# Minibinder mutations against Naegleria ergosterol biosynthetic protein 28

Target, ergosterol biosynthetic protein 28 from Naegleria (possibly a single domain): MVTTTSSLLLNDTYFSYWLTFVALFRGFSIVTGYIRPQIITKNVYSKKKEPLDPLFGRMFANWTGGSICACLILALYPQSLPMHYMNLCAFAIALGHALLEFGYFKTMSFVNASPMFFFAGSSLAWVMSRVMSGKLM

Starting minibinder: SFYGVVRSVMAIARSMIAQYEAAGPDDDNLDMIDALRIGLRILEELAARVKEIEEKQAELAHN

Computed backbone of the complex, before any changes:
């Protein structure tokens, strides 16, 4: 029997590695939000016509920090069904935010939104596939 | 390994710094380089801690 795509998606070790990778990348939002908020307020939301206050950068970092915690706890407990649901919500919120700011509110360019599309989208799909397997507690 | 994951993020960060430095100085590039260097210092400490934890876990698994 050869490993299928479904078997690979259920592999706890690779799932935990991916979540840790995603969390570390998201961690740069904490550095930028508190230390270089202009990266967020100017460069991420580059289509916003009026300047964002540095306080927004700190709030963006706090939001991301909460999501990082949920992501890392799932990486530590990859069989936890409740933490899968928690991360479904967290990734859906991130993806939804990027979609709205790119498509509806038009504060982000595609280049700015594409990391969120990629990381939140792929993570949401992976978490959802594991939930739909029916094999989690 | 989780150590390997942390090291791969560090390698990407170093590559990004090199790209921003090659693009030439402007305020946005310098801000990004500064943030990446701060992140690398944090990741170096994290990598050391993760390496310790994984070595201990491997030791306990053999005992």
């Amino acid at each position: 029997m050869v490993t299928t795509t479904s078997s690979l998606l259920l592999n706890d070790t690779y799932f935990s590695y991916w979540l840790t990778f995603v969390a570390l990348f998201r961690g740069f939002s904490i550095v930028t939000g508190y230390i270089r908020p202009q990266i967020i307020t100017k460069n991420v939301y580059s289509k916003k016509k009026e300047p964002l206050d540095p306080l927004f950068g700190r709030m963006f970092a706090n939001w991301t920090g909460g999501s990082i915690c949920a992501c890392l706890i799932l990486a530590l407990y990859p069989q936890s069904l409740p933490m899968h649901y928690m991360n479904l919500c967290a990734f859906a919120i991130a993806l939804g935010h990027a979609l709205l700011e790119f498509g509806y509110f038009k504060t982000m360019s595609f280049v700015n939104a594409s990391p969120m599309f990629f990381f939140a989208g792929s993570s949401l799909a992976w978490v959802m596939s594991r939930v739909m397997s029916g094999k989690l507690m | 390994s989780f150590y390997g994951v942390v090291r791969s993020v560090m390698a990407i960060a170093r590559s990004m710094i090199a790209q921003y430095e090659a693009a030439g100085p402007d305020d946005d590039n310098l801000d990004m380089i500064d943030a990446l260097r701060i992140g690398l210092r944090i990741l170096e400490e994290l990598a050391a801690r993760v390496k310790e934890i994984e070595e201990k876990q491997a030791e306990l698994a053999h005992n």

All structures and binding effects here were computed rather than measured, and experiments might show something different.

## L36Y

L36Y, in the binder's second helix, was predicted to be neutral. Leu36 rested against the target's Phe28, and tyrosine did the same, so the ring found no new partner. The starting sequence remained the template, the best design so far and the base for the next mutation.

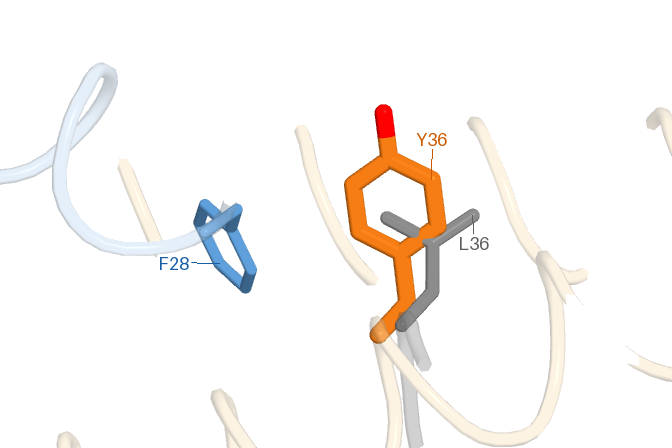
L36Y beside the target's Phe28, with the old side chain in gray, the new one in orange and target residues in blue. Here and below, any dashes link polar atoms that lie close in one sampled model; only those that persist from model to model count as bonds in the text.

## F2V, G39M and L43M

With F2V, G39M and L43M, computed binding went down sharply. In the first helix, Phe2 had covered the target's Ser16, Tyr17 and Thr20, whereas valine touched Thr20 and Leu76. In the second, Met39 reached the target's Gly27 and Val31, and Met43 its Leu24.

The binder shifted, bringing its Leu46, Val50 and Ile53 against the target's Leu72 and Leu76. Meanwhile, binder Val5 lost the target's Phe21, and Val9 lost both Phe21 and Phe25. The new contacts apparently could not make up for leaving those rings, and the mutations were dropped.

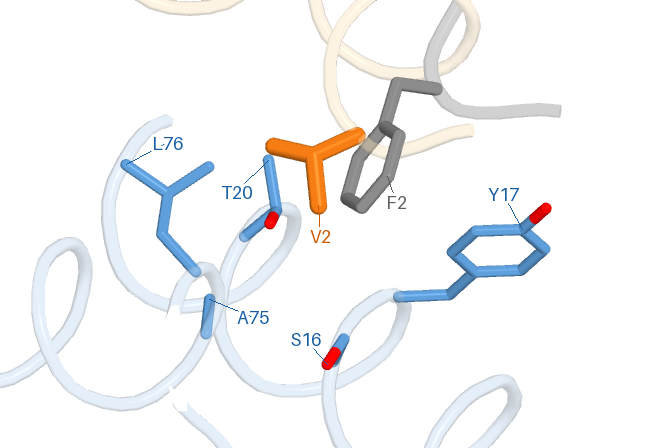
F2V with the target's Ser16, Tyr17, Thr20, Ala75 and Leu76.

## A13V, M32K and A35K

A13V, M32K and A35K together were predicted to be highly deleterious, and the binder could no longer be placed reliably. Binder Ala13 had grazed the target's Phe28, Met32 had lain against its Ile39, and Ala35 had sat near Phe28, Val31, Thr32, Arg36 and Ile39. Lysines may have suited this largely nonpolar surface poorly, especially near a positive arginine, but the effects of the three mutations could not be separated.

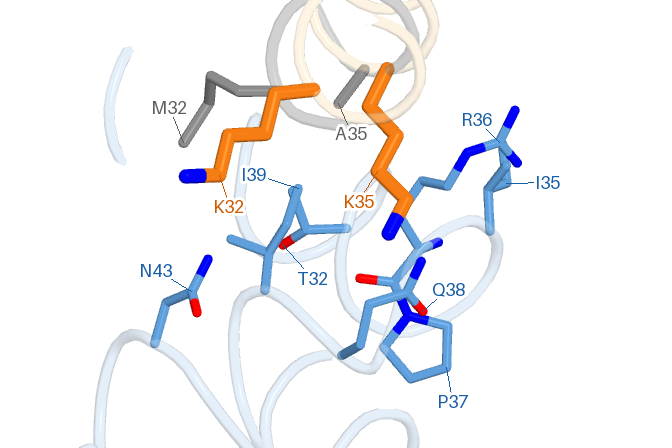
A35K and M32K overlaid on the template's pose, near the target's Thr32, Ile35, Arg36, Ile39 and Asn43.

## F2L, D28N and D31N

The design carrying F2L, D28N and D31N came out far behind in the prediction, with no dependable binding mode. In the template, binder Asp28 formed a salt bridge with the target's Lys42, and Asp31 hydrogen-bonded to its Gln38. Asparagine keeps the shape of aspartate but removes the charge, which may have mattered beside these basic target residues. Losing the binder's Phe2 ring could also have contributed.

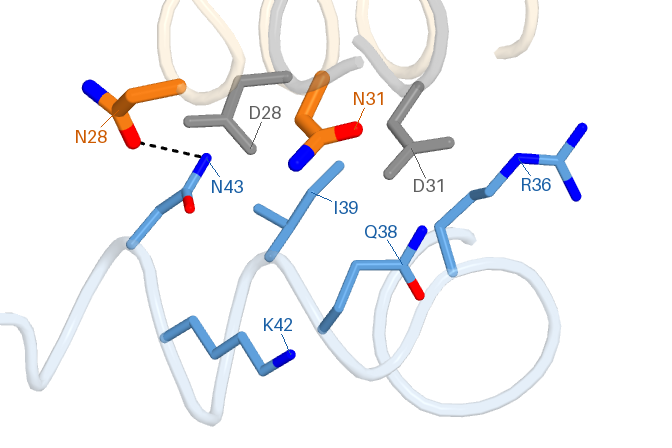
D31N and D28N with the target's Arg36, Gln38, Ile39, Lys42 and Asn43.

## D34G

D34G alone was predicted to be very harmful and left the binder's position uncertain. Asp34, in the second helix, had formed a salt bridge with Arg36 in a target loop. Glycine removes that charge pairing and also tends to destabilize helices, so the loss may have reflected either effect or both.

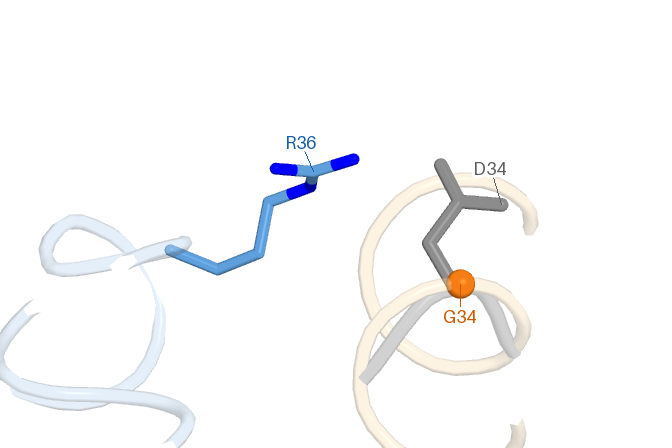
D34G overlaid on the template's pose, beside the target's Arg36.

## D31A

D31A underperformed badly in silico, yielding no trustworthy pose. Binder Asp31 had lain against the target's Arg36, Gln38 and Ile39 and hydrogen-bonded to Gln38. Alanine is well suited to a helix, so the likelier cause was the loss of a polar, negatively charged group at this edge of the interface.

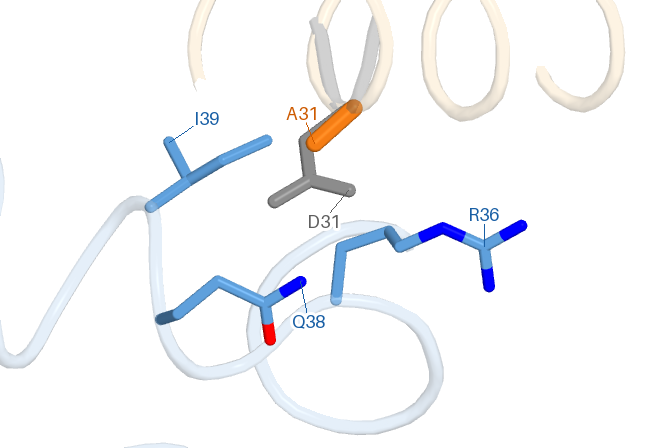
D31A overlaid on the template's pose, with the target's Arg36, Gln38 and Ile39.

## A35L

A35L sent computed binding steeply down, and no convincing complex emerged. Binder Ala35 had been in light contact with the target's Phe28, Val31, Thr32, Arg36 and Ile39. So many close neighbors suggested a tight space, where even a hydrophobic side chain could be too large. That reading also fitted the earlier design with lysine here.

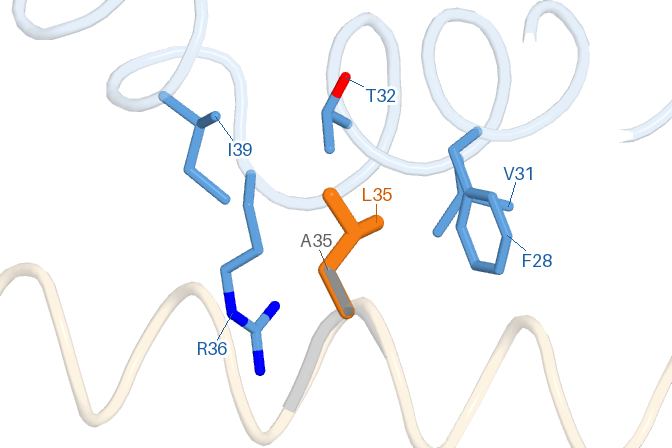
A35L overlaid on the template's pose, among the target's Phe28, Val31, Thr32, Arg36 and Ile39.

## A13G

A13G, in the first helix, was predicted to be strongly deleterious, with the docking left unresolved. Binder Ala13 had only brushed the target's Phe28, too slight a contact to explain the result. Glycine may instead have loosened the helix that faces the target's aromatic residues.

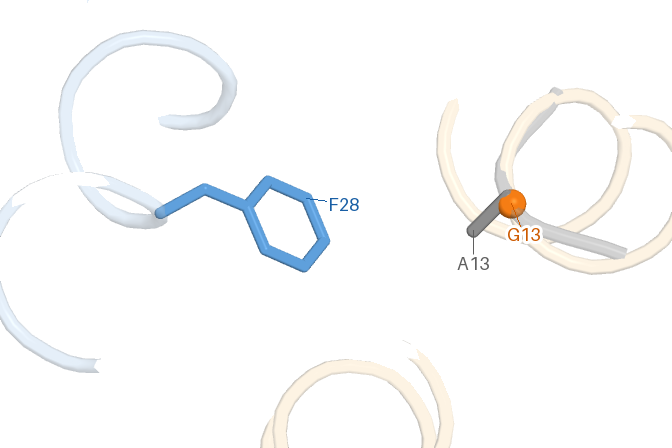
A13G overlaid on the template's pose, near the target's Phe28.

## F2A, V6F and I38K

Combining F2A, V6F and I38K put the design far behind in the prediction, without a reliable pose. The binder lost the ring that covered the target's Ser16, Tyr17 and Thr20, and gained bulk where Val6 had met the target's Leu24. It also took on a charge where Ile38 had met the target's nonpolar Val31 and Ile35. Any of these could have been responsible, and the template stayed unchanged.

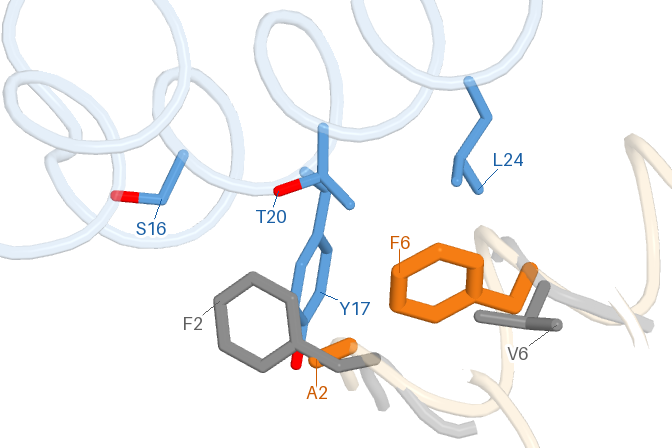
F2A and V6F overlaid on the template's pose, with the target's Ser16, Tyr17, Thr20 and Leu24.

## F2Y

F2Y was predicted to be helpful, and this design became the template. Like phenylalanine, binder Tyr2 lay against the target's Tyr17 and Thr20, although it gave up Ser16. The added hydroxyl may have suited these partly polar neighbors, but no new hydrogen bond appeared, so the contacts did not explain the gain.

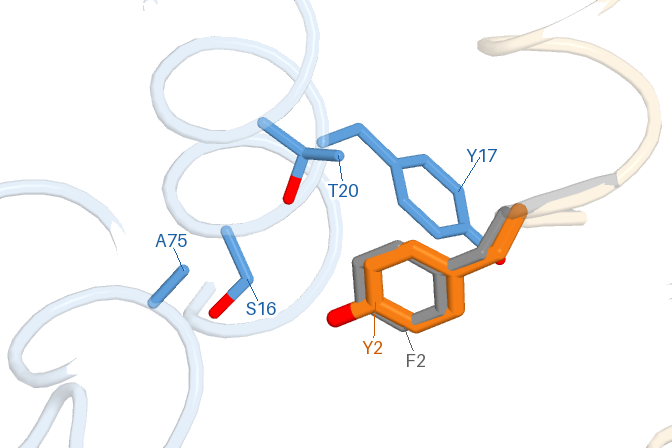
F2Y with the target's Ser16, Tyr17, Thr20 and Ala75.

## Y2F, D28S and M32I

With Y2F, D28S and M32I, the design underperformed the template in silico and was set aside. Binder Phe2 regained the target's Ser16, and Ile32 kept the contact with its Ile39. Ser28 traded the salt bridge to the target's Lys42 for a hydrogen bond to Asn43. Against the target's Phe28, binder Ala35 moved in while Leu43 fell away. Undoing F2Y plausibly accounted for some of the decline, though the other mutations may have shared in it.

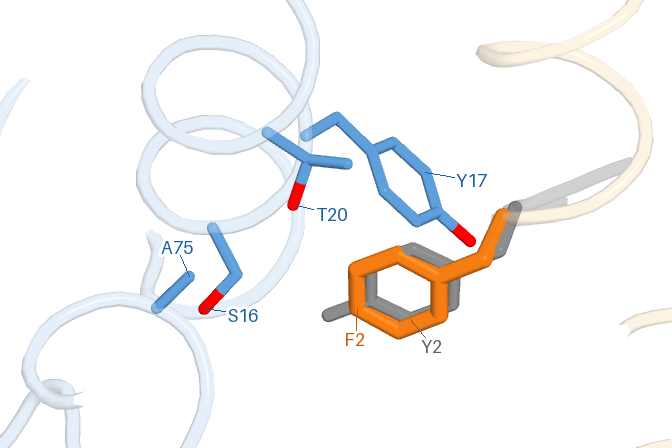
Y2F with the target's Ser16, Tyr17, Thr20 and Ala75.

## A13E, A35Y and I42T

A13E, A35Y and I42T were jointly predicted to be very harmful, and the binder had no well-defined placement. Glutamate brought a charge to where binder Ala13 now rested on the target's Phe28. Tyrosine added a large ring at the confined position 35, and threonine replaced an isoleucine that skimmed the target's Val31. Crowding at 35 would agree with A35L, but this design did not isolate it.

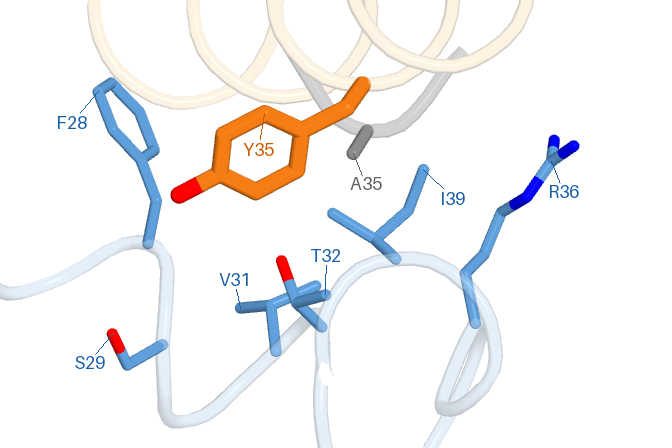
A35Y among the target's Phe28, Ser29, Val31, Thr32, Arg36 and Ile39.

## S1T, D31E and L43A

After S1T, D31E and L43A, computed binding fell a long way. Binder Thr1 preserved the backbone hydrogen bond to the target's Tyr17, and Glu31 still bonded to its Gln38 but no longer touched Ile39. Ala43 lost leucine's contact with the target's Phe28, which binder Met32 and Ala35 now met. The salt bridge from binder Asp28 to the target's Lys42 also disappeared. No single cause stood out, but keeping the hydrogen bonds was not enough, and the mutations were discarded.

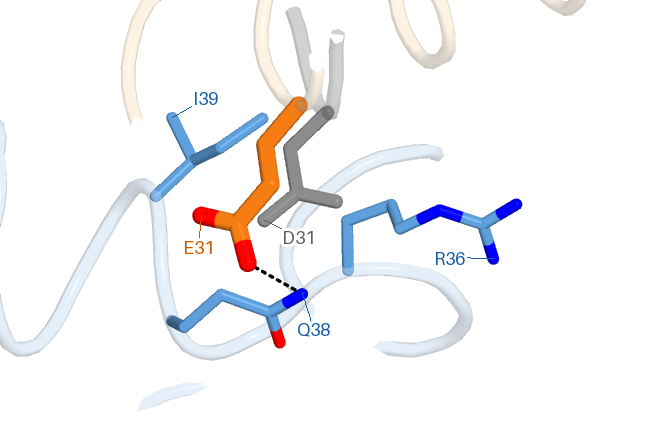
D31E with the target's Arg36, Gln38 and Ile39.

## V6T, I12F and G39F

V6T, I12F and G39F together came out ahead in the prediction, and all three entered the template. Binder Thr6 kept valine's contact with the target's Leu24, while Phe12 retained its Phe21 and Phe25 and reached Phe119. Where Gly39 had scarcely met the target's Phe28, the new ring lay against Phe25, Gly27 and Phe28. A target glycine, having no side chain, could leave room for such a ring.

Binder Ser8 also gained the target's Phe21, and Met32 and Ala35 gained its Phe28. Binder Asp31 lost the target's Gln38 and Ile39, hydrogen bond included. Broader hydrophobic packing probably outweighed that loss, though this design alone could not assign the credit.

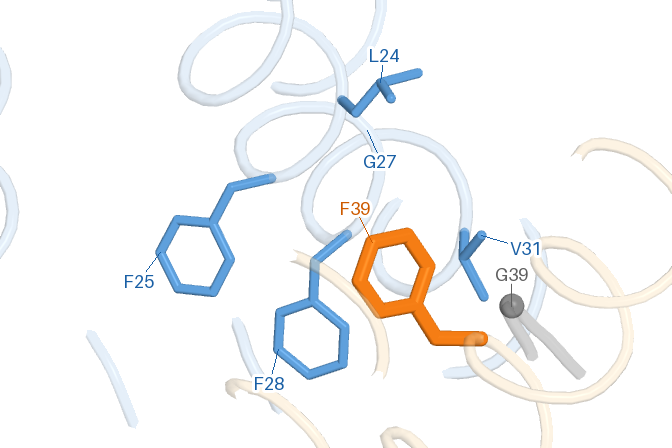
G39F with the target's Leu24, Phe25, Gly27, Phe28 and Val31.

## Y2F, F12Y and F39L

The combination of Y2F, F12Y and F39L was predicted to be severely deleterious and gave no credible pose. It took the hydroxyl off binder position 2, added one at position 12 among the target's Phe21, Phe25 and Phe119, and removed the ring at position 39. A polar group among phenylalanines and thinner packing near the target's Gly27 were both plausible costs, on top of reversing F2Y.

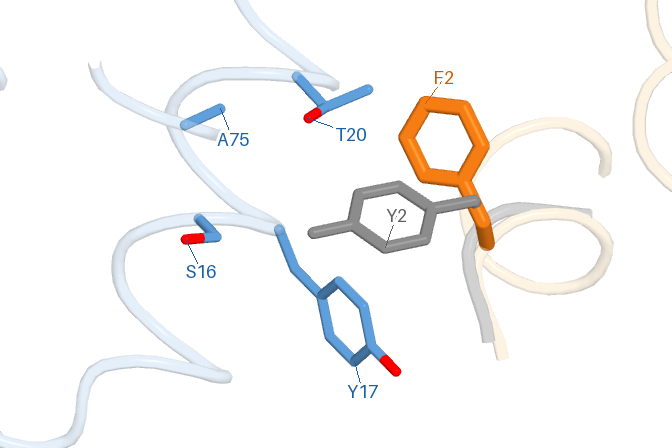
Y2F overlaid on the template's pose, with the target's Ser16, Tyr17, Thr20 and Ala75.

## F39M

With F39M alone, computed binding went down. Methionine held on to the target's Phe28 but lost Phe25 and Gly27. Elsewhere, binder Val9 lost the target's Phe25, Phe12 its Phe119, and Ala35 its Arg36. Binder Asp31 recovered the target's Gln38 and Ile39, but this did not compensate. The broad, rigid ring seemed to seat the binder better than a flexible chain did, and Phe39 was retained.

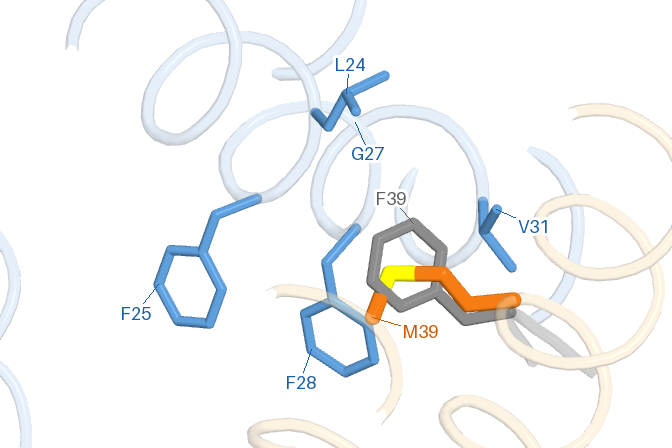
F39M with the target's Leu24, Phe25, Gly27, Phe28 and Val31.

## D28E

D28E was predicted to be harmless but brought no gain, so Asp28 stayed. The longer glutamate lost the salt bridge and only grazed the target's Lys42 and Asn43, while binder Leu46 picked up the target's Leu24. The salt bridge thus looked dispensable in this template, at least with the negative charge preserved.

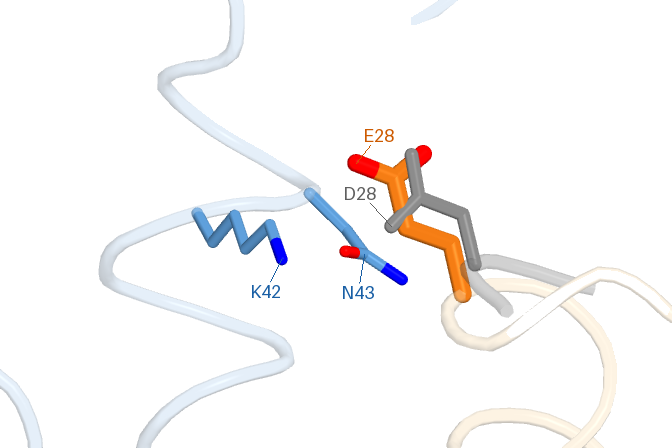
D28E with the target's Lys42 and Asn43.

## F12V

F12V came out about level in the prediction and was not adopted. Valine kept the target's Phe25 but gave up Phe21 and Phe119. Binder Asp31 regained its hydrogen bond to the target's Gln38 and Phe39 gained its Val31, while Ala35 lost the target's Ile39 and Ile38 its Arg36. Taken with F39M, this suggested that the ring at binder position 39 mattered more than the one at 12.

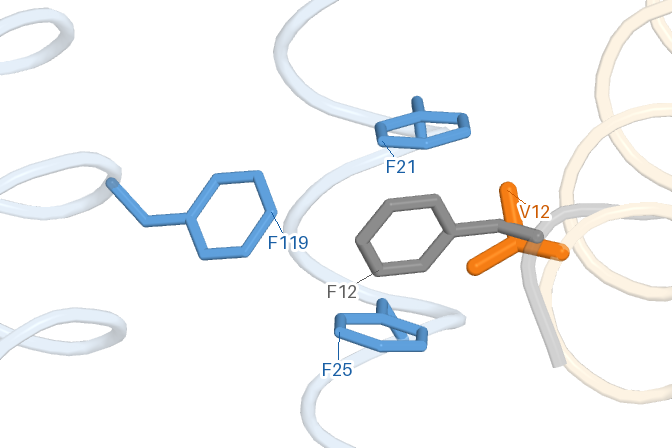
F12V with the target's Phe21, Phe25 and Phe119.

## Final design

The best design carried F2Y, V6T, I12F and G39F. It came out far ahead of the starting minibinder in the prediction, with a confidently modelled interface.

Final sequence: SYYGVTRSVMAFARSMIAQYEAAGPDDDNLDMIDALRIFLRILEELAARVKEIEEKQAELAHN

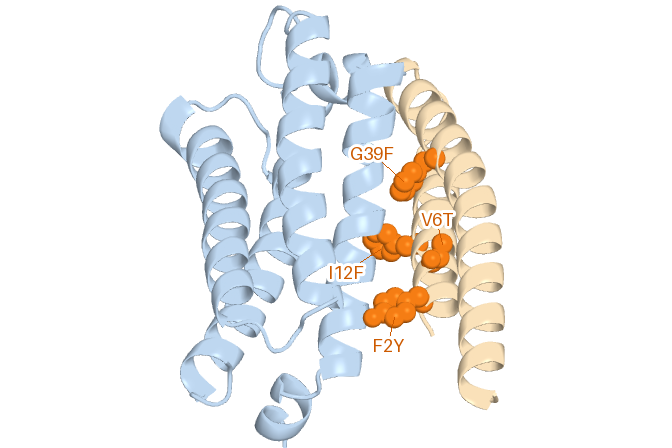
The whole final complex, with the target in pale blue, the binder in pale orange and side chains that differ from the start as orange spheres.

## What the target wants from a binder

The predictions favored hydrophobic coverage of the target's Phe21, Leu24, Phe25 and Phe28. The binder's first helix supplied Val5, Thr6, Val9, Phe12 and Met16, and its second supplied Met32, Leu36 and Phe39, with Ile38 and Ile42 on the target's Val31. Phenylalanine was preferred to methionine at binder position 39, over the target's Gly27. Tyrosine did best at position 2, against the target's Tyr17 and Thr20. There was more latitude at 12, which accepted phenylalanine or valine, and at 36, which accepted leucine or tyrosine.

At the polar edge, the predictions favored acidic binder residues. Asp34 paired with the target's Arg36, and either aspartate or glutamate served at 28, near its Lys42. Asp31 was best left in place, as every design that replaced it fared much worse, although its hydrogen bond to the target's Gln38 was absent from the final model.

Alanine was favored at binder positions 13 and 35. The changes to avoid, as modelled, were extra bulk at 35, glycine at 13 or 34, and alanine at 31. Designs that put charges against the target's nonpolar surface or removed the ring at binder position 2 also did poorly, though always with other mutations present.